Target, a bacterial DUF1905 domain-containing protein: MASICFTPTIKKRGINPYVLVSATLAAQLKENWRKPLPVLVQVNSKPEPPWRINMMPAGDGSFYLYLSGEVLKASNTKVGSVVDVKLQFDANYKPGPVHPMPTWFSEALAQNQLAQQGWDELIPSLQKEILRYITRLKSIEAQSRNTQLAIHVLAGGKGRFLARSWNE

Starting design, an 80-residue minibinder: NAQEEMEEFLEAASEFLQDFQYDPDDPEFRKEAREDFAEIDQELRRRLEANGDEFSPELRENVEEMREIVEEYIAWIDEE

Folding the sequences together gives this model.
Amino acid sequence: MASICFTPTIKKRGINPYVLVSATLAAQLKENWRKPLPVLVQVNSKPEPPWRINMMPAGDGSFYLYLSGEVLKASNTKVGSVVDVKLQFDANYKPGPVHPMPTWFSEALAQNQLAQQGWDELIPSLQKEILRYITRLKSIEAQSRNTQLAIHVLAGGKGRFLARSWNE
Amino acid sequence: NAQEEMEEFLEAASEFLQDFQYDPDDPEFRKEAREDFAEIDQELRRRLEANGDEFSPELRENVEEMREIVEEYIAWIDEE
């Protein structure tokens, strides 16, 4: 299936580590693709499962593949490292929220009528941002704390959540 | 301090780029993505206007590079 392997040097644009994917290599993944290109990424076989991102067209058929700090840490690499990169075209991307509503969050909303109403009135992008954030929390303690914060601000309470002030 | 706060914002913006998944065939996703990048651009401009004199040359260069990258994403989305 359409995957490629190559050995680039990690570079940076400002603070953003990246590797350049040549036009020849990109064409092996998806011929004549001129849009941001969704890929599954591993650097030195890490992470597992592969990490997801769009590569940005550079304008000449090549692409910038920006590398996350998490991926660099998992692979023990840095700007200047020569690395083994494996890319696969991410054909299974689907529109809408990538992060399904957890039952513990939907139950918390259902228990607070004002919060449920506040949730239903949020623009879709902010709903997505909340779901993205809470589904990535690793502990039950963090999940509970952040659910309480979300319920509070969604119900009309003042506070900071998601790096912004609510209901001022 | 303003220098540290801008550095933290740049790191957050960089993390957004690192997680960005985009469906080019979904108009609603394009609209949401454009709004996200526009917010990043607006916040970069706001902080430059408010505290730019306090930023080191290296930080100013990093901010300008981030703005360039964000503008590239917005330009591509608008082309669709």

The site combines target strand residues, including R13, N16, N54, M56 and Y66, with loop residues such as I15, K35, P36 and Y93, and with the helical R132. It offers hydrophobic surface, backbone hydrogen bond partners and several positive charges. The starting binder meets it with helix 1, the following loop and helix 3.

All structures and outcomes here are predictions, with no affinity measurement behind them. Each variant is built on and compared with the reference, the best design so far. Target residues are labelled as such; all others are the binder's.

## Variant 1: Q18E, F20Y

With Q18E and F20Y in helix 1, predicted affinity decreases. In the reference, Q18 rests against target L67 and S68 and hydrogen bonds to the backbone of target G69, while F20 only grazes the target. Glutamate cannot donate a hydrogen bond as glutamine can, which may matter, but the variant has no reliable pose in which to check. Both mutations are dropped.

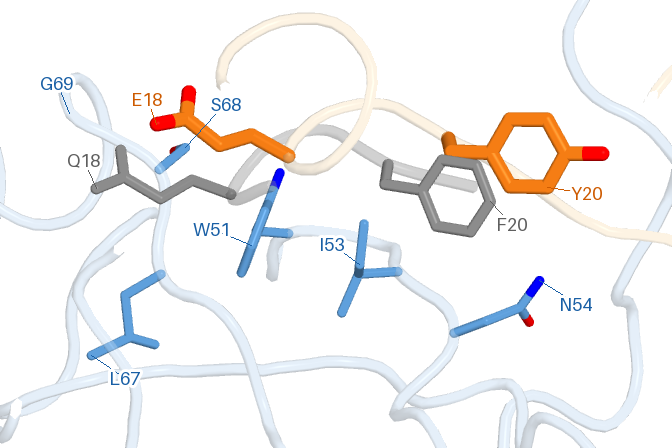
Q18E and F20Y near target I53, N54, S68 and G69, with old side chains in gray, new ones in orange and target residues in blue. Throughout, dashed lines are the polar contacts of just the one model drawn; the description keeps to bonds found in a majority of the models.

## Variant 2: F29Y, E32V, E65Q

F29Y, E32V and E65Q leave predicted affinity about the same. In helix 2, Y29 and V32 replace glancing contacts with packing against target P95 and P124, respectively. In helix 3, Q65 stays against target G14 but loses the packing and salt bridge that E65 makes with target R13. Gains and losses may cancel, and the reference stands.

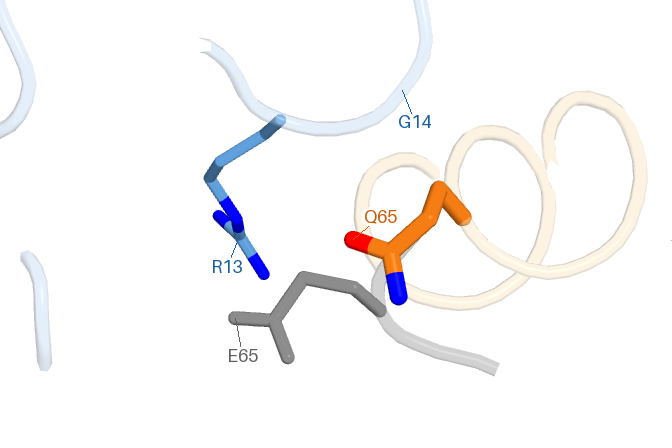
E65Q beside target R13 and G14.

## Variant 3: E11D, E65L, E72D

The combination of E11D, E65L and E72D is far less likely to bind, by the model. In the reference, E11 brushes target I15, and both E65 and E72 form salt bridges with target R13. Leucine removes one charge and aspartate shortens the reach of the other, so a weaker hold on that arginine is plausible. The variant cannot be placed with confidence and is discarded.

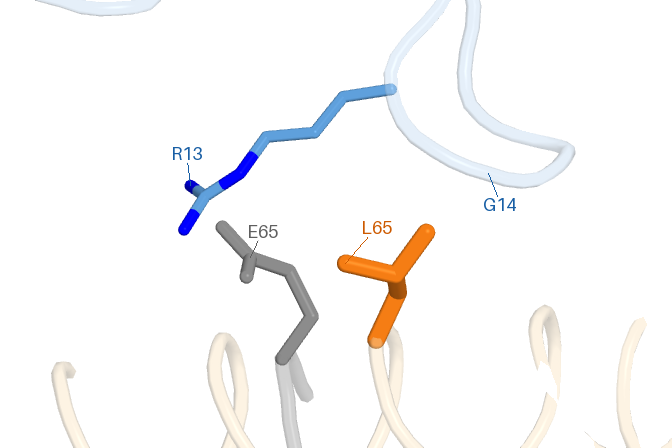
E65L with target R13 and G14.

## Variant 4: L10F, F29V, E65L

Predicted affinity decreases sharply with L10F, F29V and E65L. The original L10 and F29 only skim target I15 and K128, whereas E65 pairs with target R13. Again no dependable pose emerges, and nothing is kept. Both variants containing L65 fare badly while the one with Q65 holds level, suggesting that polarity matters here more than charge, although E65L is never tested alone.

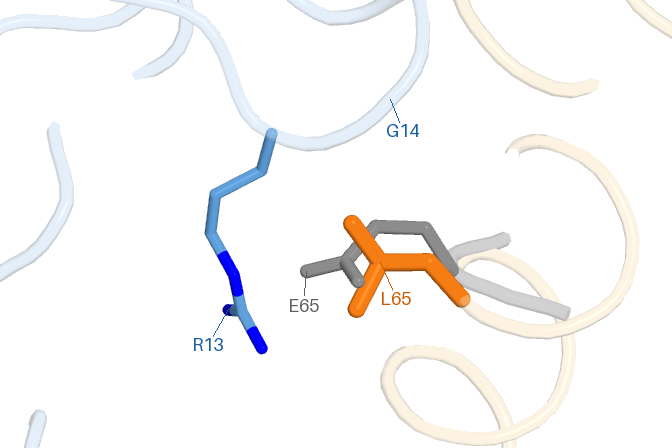
E65L near target R13 and G14, with the variant laid onto the earlier design's pose.

## Variant 5: Q21L, M66E, W76Y

With Q21L, M66E and W76Y, the modelled interface improves. Where Q21 contacts target Y93, L21 also packs against target R52 and I53, bringing a hydrophobic side chain to the strand. E66 hydrogen bonds to target N16, which methionine hardly reaches. Y76 keeps the contact with target P36 and trades target K35 for P57.

The pose shifts too, so the gain cannot be assigned to one mutation. This variant becomes the reference.

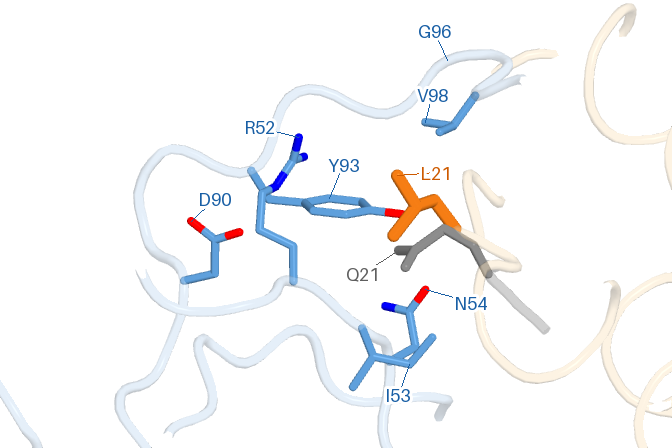
Q21L among target R52, I53, N54 and Y93.

## Variant 6: Y22Q, D25G

Y22Q and D25G make predicted affinity much higher. At the end of helix 1, Y22 lies against target P36 and N54; Q22 instead hydrogen bonds to the backbone of target R52 and packs against target I53 and R136. In the loop, D25 has no stable partner in the current reference, whereas the backbone of G25 bonds to target Y93.

The binder repositions, and L21 gains a backbone-to-backbone hydrogen bond with target N54, although the salt bridge from E65 to target R13 is lost. A slimmer side chain and a more flexible loop may together let helix 1 settle against the strand. Both mutations carry forward.

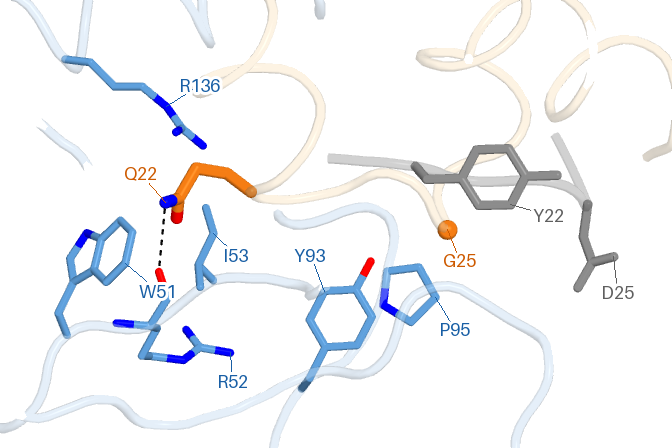
Y22Q and D25G near target R52, I53, Y93 and R136, with the old binder laid onto the new pose.

## Variant 7: F9A, D19I, Y73V

Predicted affinity increases with F9A, D19I and Y73V. Their own contacts do not explain why: position 9 makes no lasting contact, position 19 remains marginal near target R132, and V73 loses most of the tyrosine's packing against target M56.

Elsewhere, Q18 and E66 gain hydrogen bonds to the backbones of target Y66 and I15, respectively, and E68 gains a salt bridge with target R13. Removing bulk may help these other residues fit. All three mutations enter the reference.

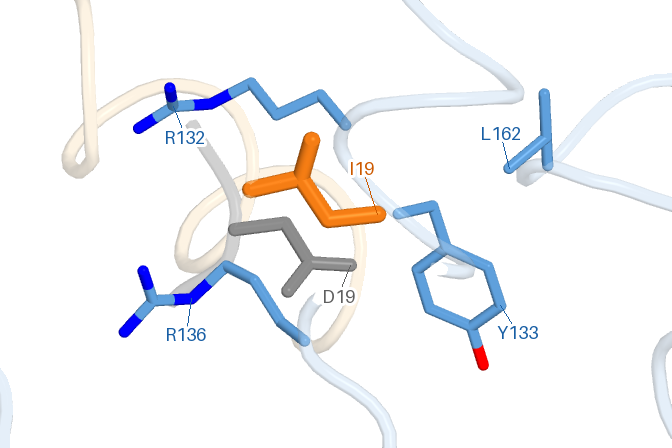
D19I near target R132, Y133 and R136.

## Variant 8: Y76W, E80Q

Y76W and E80Q produce no clear change in predicted affinity. Tryptophan covers target P36 and M56 just as tyrosine does, so either aromatic ring seems to suit this hydrophobic patch. The terminal residue loses only a faint contact with target K35. Neither mutation is kept.

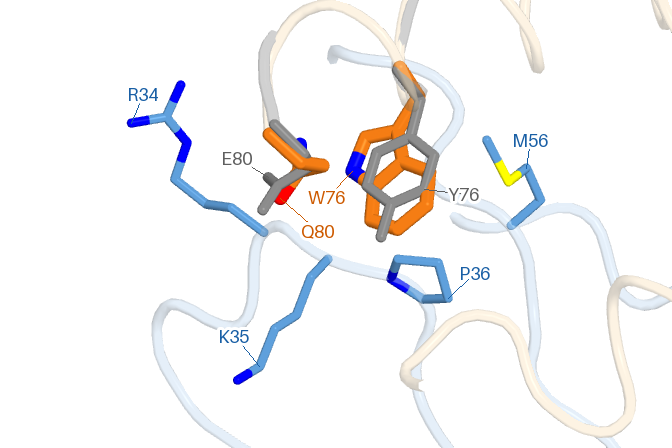
Y76W and E80Q beside target K35, P36 and M56.

## Variant 9: D23N, E49D

A binder carrying D23N and E49D is about as likely to bind, by the model. N23 preserves the loop's hydrogen bonds to target Y93 and the backbone of target G96, suggesting that they need no charge. Position 49 stays off the interface. The pose shifts and D36 gains a salt bridge with target K138, without net benefit, so the reference is unchanged.

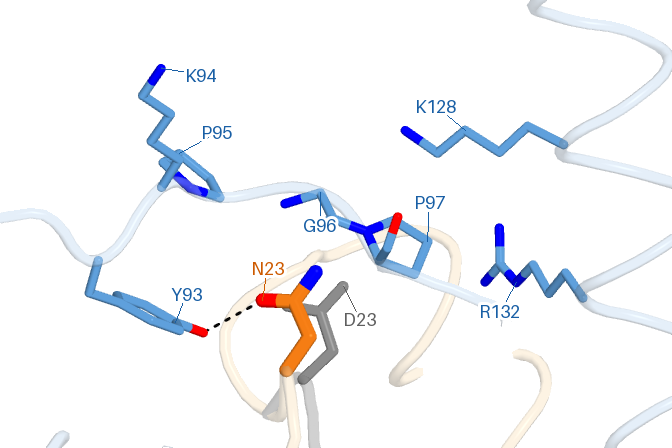
D23N alongside target Y93, P95 and G96.

## Variant 10: A12L, E43Y, N62K

The modelled interface deteriorates with A12L, E43Y and N62K. Position 12 touches target A163 before and after, and position 43 has no persistent partner. K62 still lies against target G14 and I15 but loses the asparagine's hydrogen bond to target K12. Placing two lysines close together is a plausible cost. Extra packing along helix 1 does not compensate, and the variant is set aside.

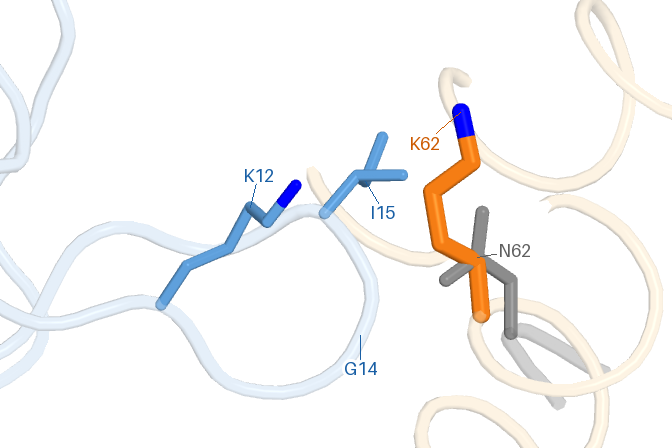
N62K next to target K12, G14 and I15.

## Variant 11: E15D, G25A, E72Q

Predicted affinity holds steady with E15D, G25A and E72Q. Position 15 does not engage the target in either form. A25 retains the backbone hydrogen bond to target Y93 and adds packing against target Y93 and P95, so glycine appears dispensable. Q72 replaces the salt bridge to target R13 with a hydrogen bond. The reference stays.

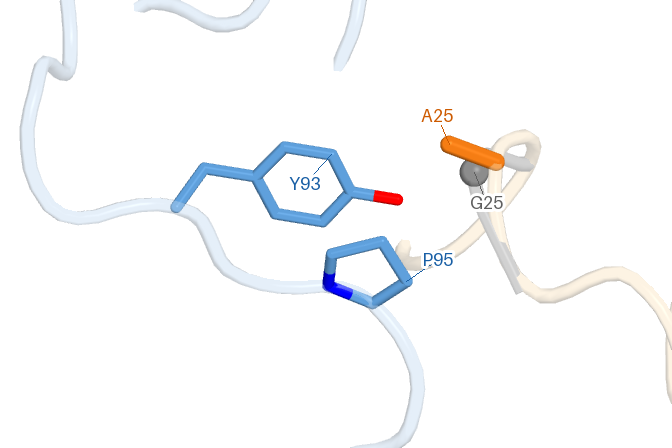
G25A beside target Y93 and P95.

## Variant 12: Q22E, I69D, E80Q

With Q22E, I69D and E80Q, predicted affinity is lower. E22 gains a salt bridge with target R136 but gives up the hydrogen bond to the backbone of target R52. D69 pairs with target R13 and hydrogen bonds to target N16 and Y66, yet loses the isoleucine's packing against that tyrosine. Q18 also loses its bond to the target backbone, while position 80 remains peripheral.

The new charge pairs apparently cannot replace backbone bonds and hydrophobic contact, perhaps because carboxylates are costly to remove from water. None of the mutations is retained.

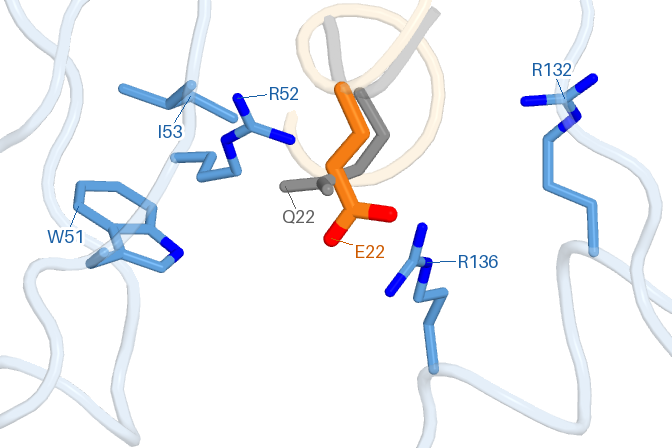
Q22E among target R52, I53, R132 and R136.

## Variant 13: E11K, D36T, E66Q

E11K, D36T and E66Q leave the modelled interface about as good as before. K11 has less contact with target I15 than the glutamate does. Q66 keeps the hydrogen bond to target N16 but loses the one to the backbone of target I15. Position 36, previously unengaged, now hydrogen bonds to target E129 and R164, possibly offsetting these losses. The reference remains in place.

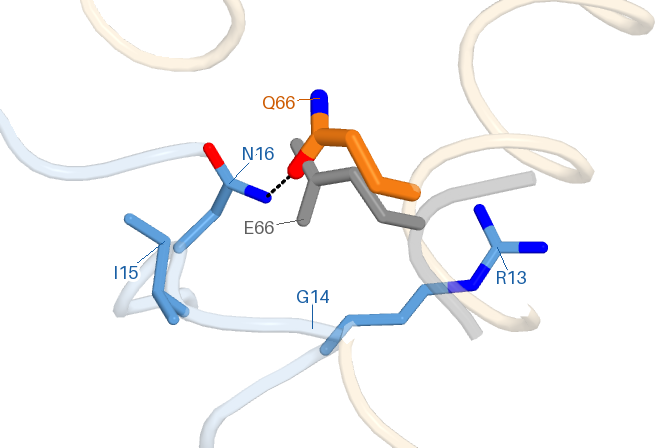
E66Q near target I15 and N16.

## Variant 14: L17Y, Q18K, Q22K

The variant with L17Y, Q18K and Q22K is less likely to bind, by the model. Y17 packs against target Y66 as leucine does. K18 exchanges the bond to the backbone of target Y66 for one to target N16, and K22 loses the bond to the backbone of target R52, keeping only glancing contacts. Loss of the glutamine anchors is a likely cause, and added positive charge may suit this basic site poorly. The mutations are dropped.

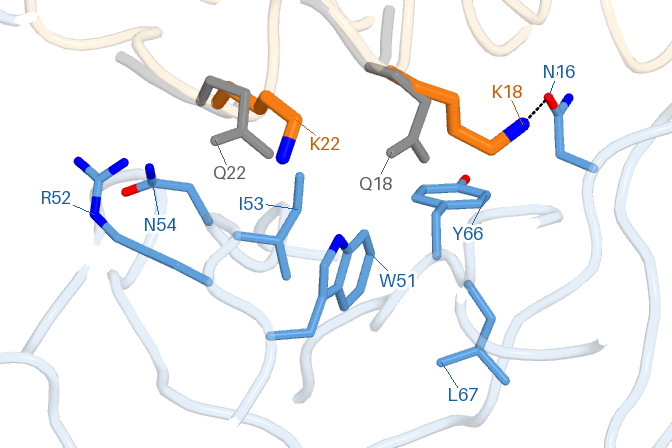
Q22K and Q18K with target N16, R52, I53 and Y66.

## Variant 15: F29L, V73W

Predicted affinity decreases with F29L and V73W. Unlike F29, L29 rests against target K128, E129 and R132, and W73 covers target P36 and M56, where valine hardly reaches. However, Q18 loses its hydrogen bond to the backbone of target Y66. Bulk at position 73 may disturb that bond, which is also absent when this position is tyrosine, but neither mutation is isolated. The reference is retained.

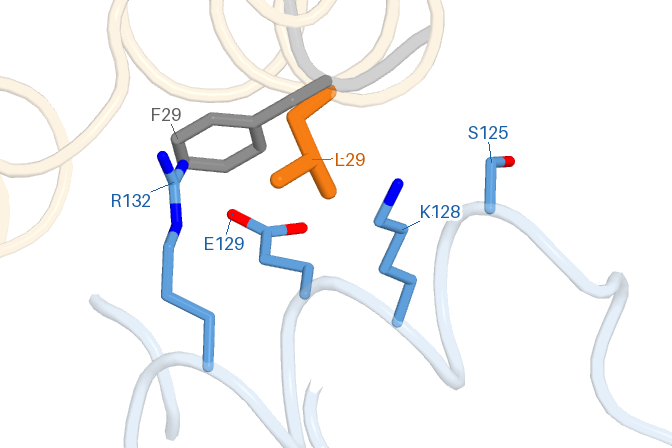
F29L facing target K128, E129 and R132.

## Variant 16: Q18M, D36E, Y76W

After Q18M, D36E and Y76W, predicted affinity is essentially unchanged. M18 gives up the bond to the backbone of target Y66 but packs against target W51, I53, Y66 and S68, so hydrophobic contact may substitute for it. Position 36 stays unengaged, and W76 adds target K35 to the tyrosine's contacts. These mutations are not carried forward.

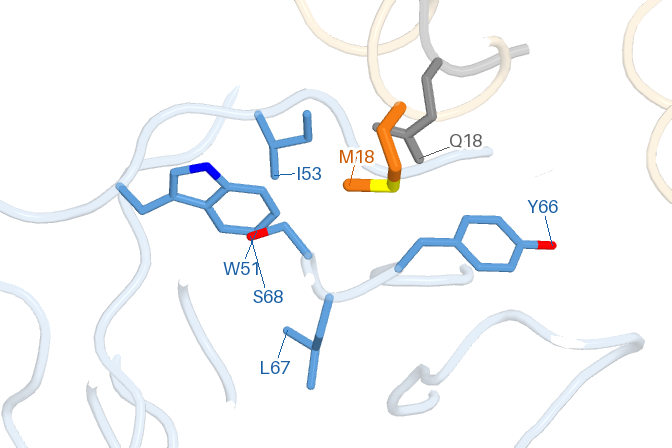
Q18M among target W51, I53, Y66 and S68.

## Variant 17: D23N, E80Q

With D23N and E80Q, the modelled interface neither improves nor deteriorates appreciably. In a shifted pose, N23 keeps the hydrogen bond to target Y93 but loses the contacts with target P95 and G96, which therefore seem expendable. Position 80 only brushes target K35 in either form. The reference stands.

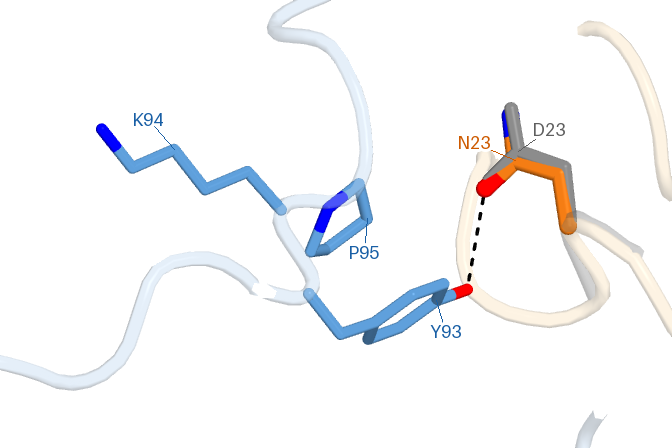
D23N near target Y93, K94 and P95, with the old binder laid onto the new pose.

## Variant 18: N62D, E64R, Y76W

N62D, E64R and Y76W give about the same predicted affinity as the reference. D62 turns the hydrogen bond with target K12 into a salt bridge and stays against target G14 and I15. Position 64 remains off the interface, and W76 preserves the packing against target P36 and M56. Complementary charge brings no evident gain in this combination, and the mutations are not adopted.

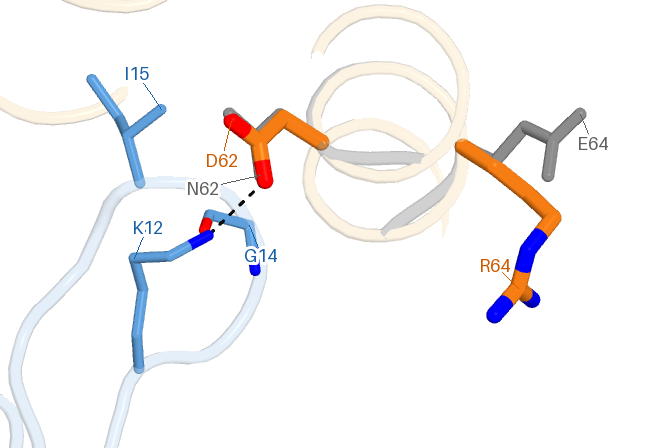
N62D and E64R with target K12, G14 and I15.

## What the target wants

The best design is variant 7, which carries F9A, D19I, Q21L, Y22Q, D25G, M66E, Y73V and W76Y. Its interface is confidently modelled, and its predicted affinity is much higher than that of the start.

Final sequence: NAQEEMEEALEAASEFLQIFLQDPGDPEFRKEAREDFAEIDQELRRRLEANGDEFSPELRENVEEEREIVEEVIAYIDEE

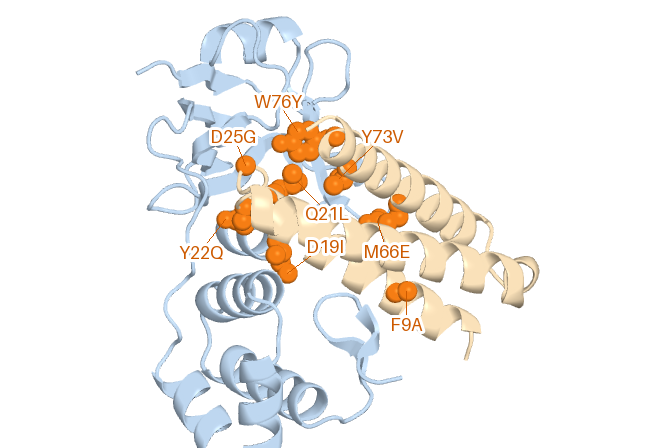
The final complex, with the target in pale blue, the binder in pale orange and side chains that differ from the start as orange spheres.

The predictions favor a helix 1 that engages the target's backbone. Leucine at 21 packs against target I53, M56 and Y66 while its main chain bonds to target N54. Glutamines at 18 and 22 bond to the backbones of target Y66 and R52, with methionine a tolerated alternative at 18. In the loop, aspartate or asparagine at 23 and glycine or alanine at 25 hold target Y93.

Along helix 3, the predictions favor polar or acidic residues: asparagine or aspartate at 62 for target K12, and glutamate or glutamine at 65, 66 and 72 for the target stretch from R13 to N16, supported by E68. Hydrophobic contact comes from isoleucine at 69 against target Y66 and an aromatic ring at 76 against target P36 and M56.

The modelled outcomes argue against leucine at 65, lysine at 62, glutamate or lysine at 18 and 22, aspartate at 69 and tryptophan at 73, though each is seen only alongside other mutations. Added salt bridges or packing do not by themselves raise predicted affinity, particularly when a hydrogen bond to the target's backbone is lost in exchange.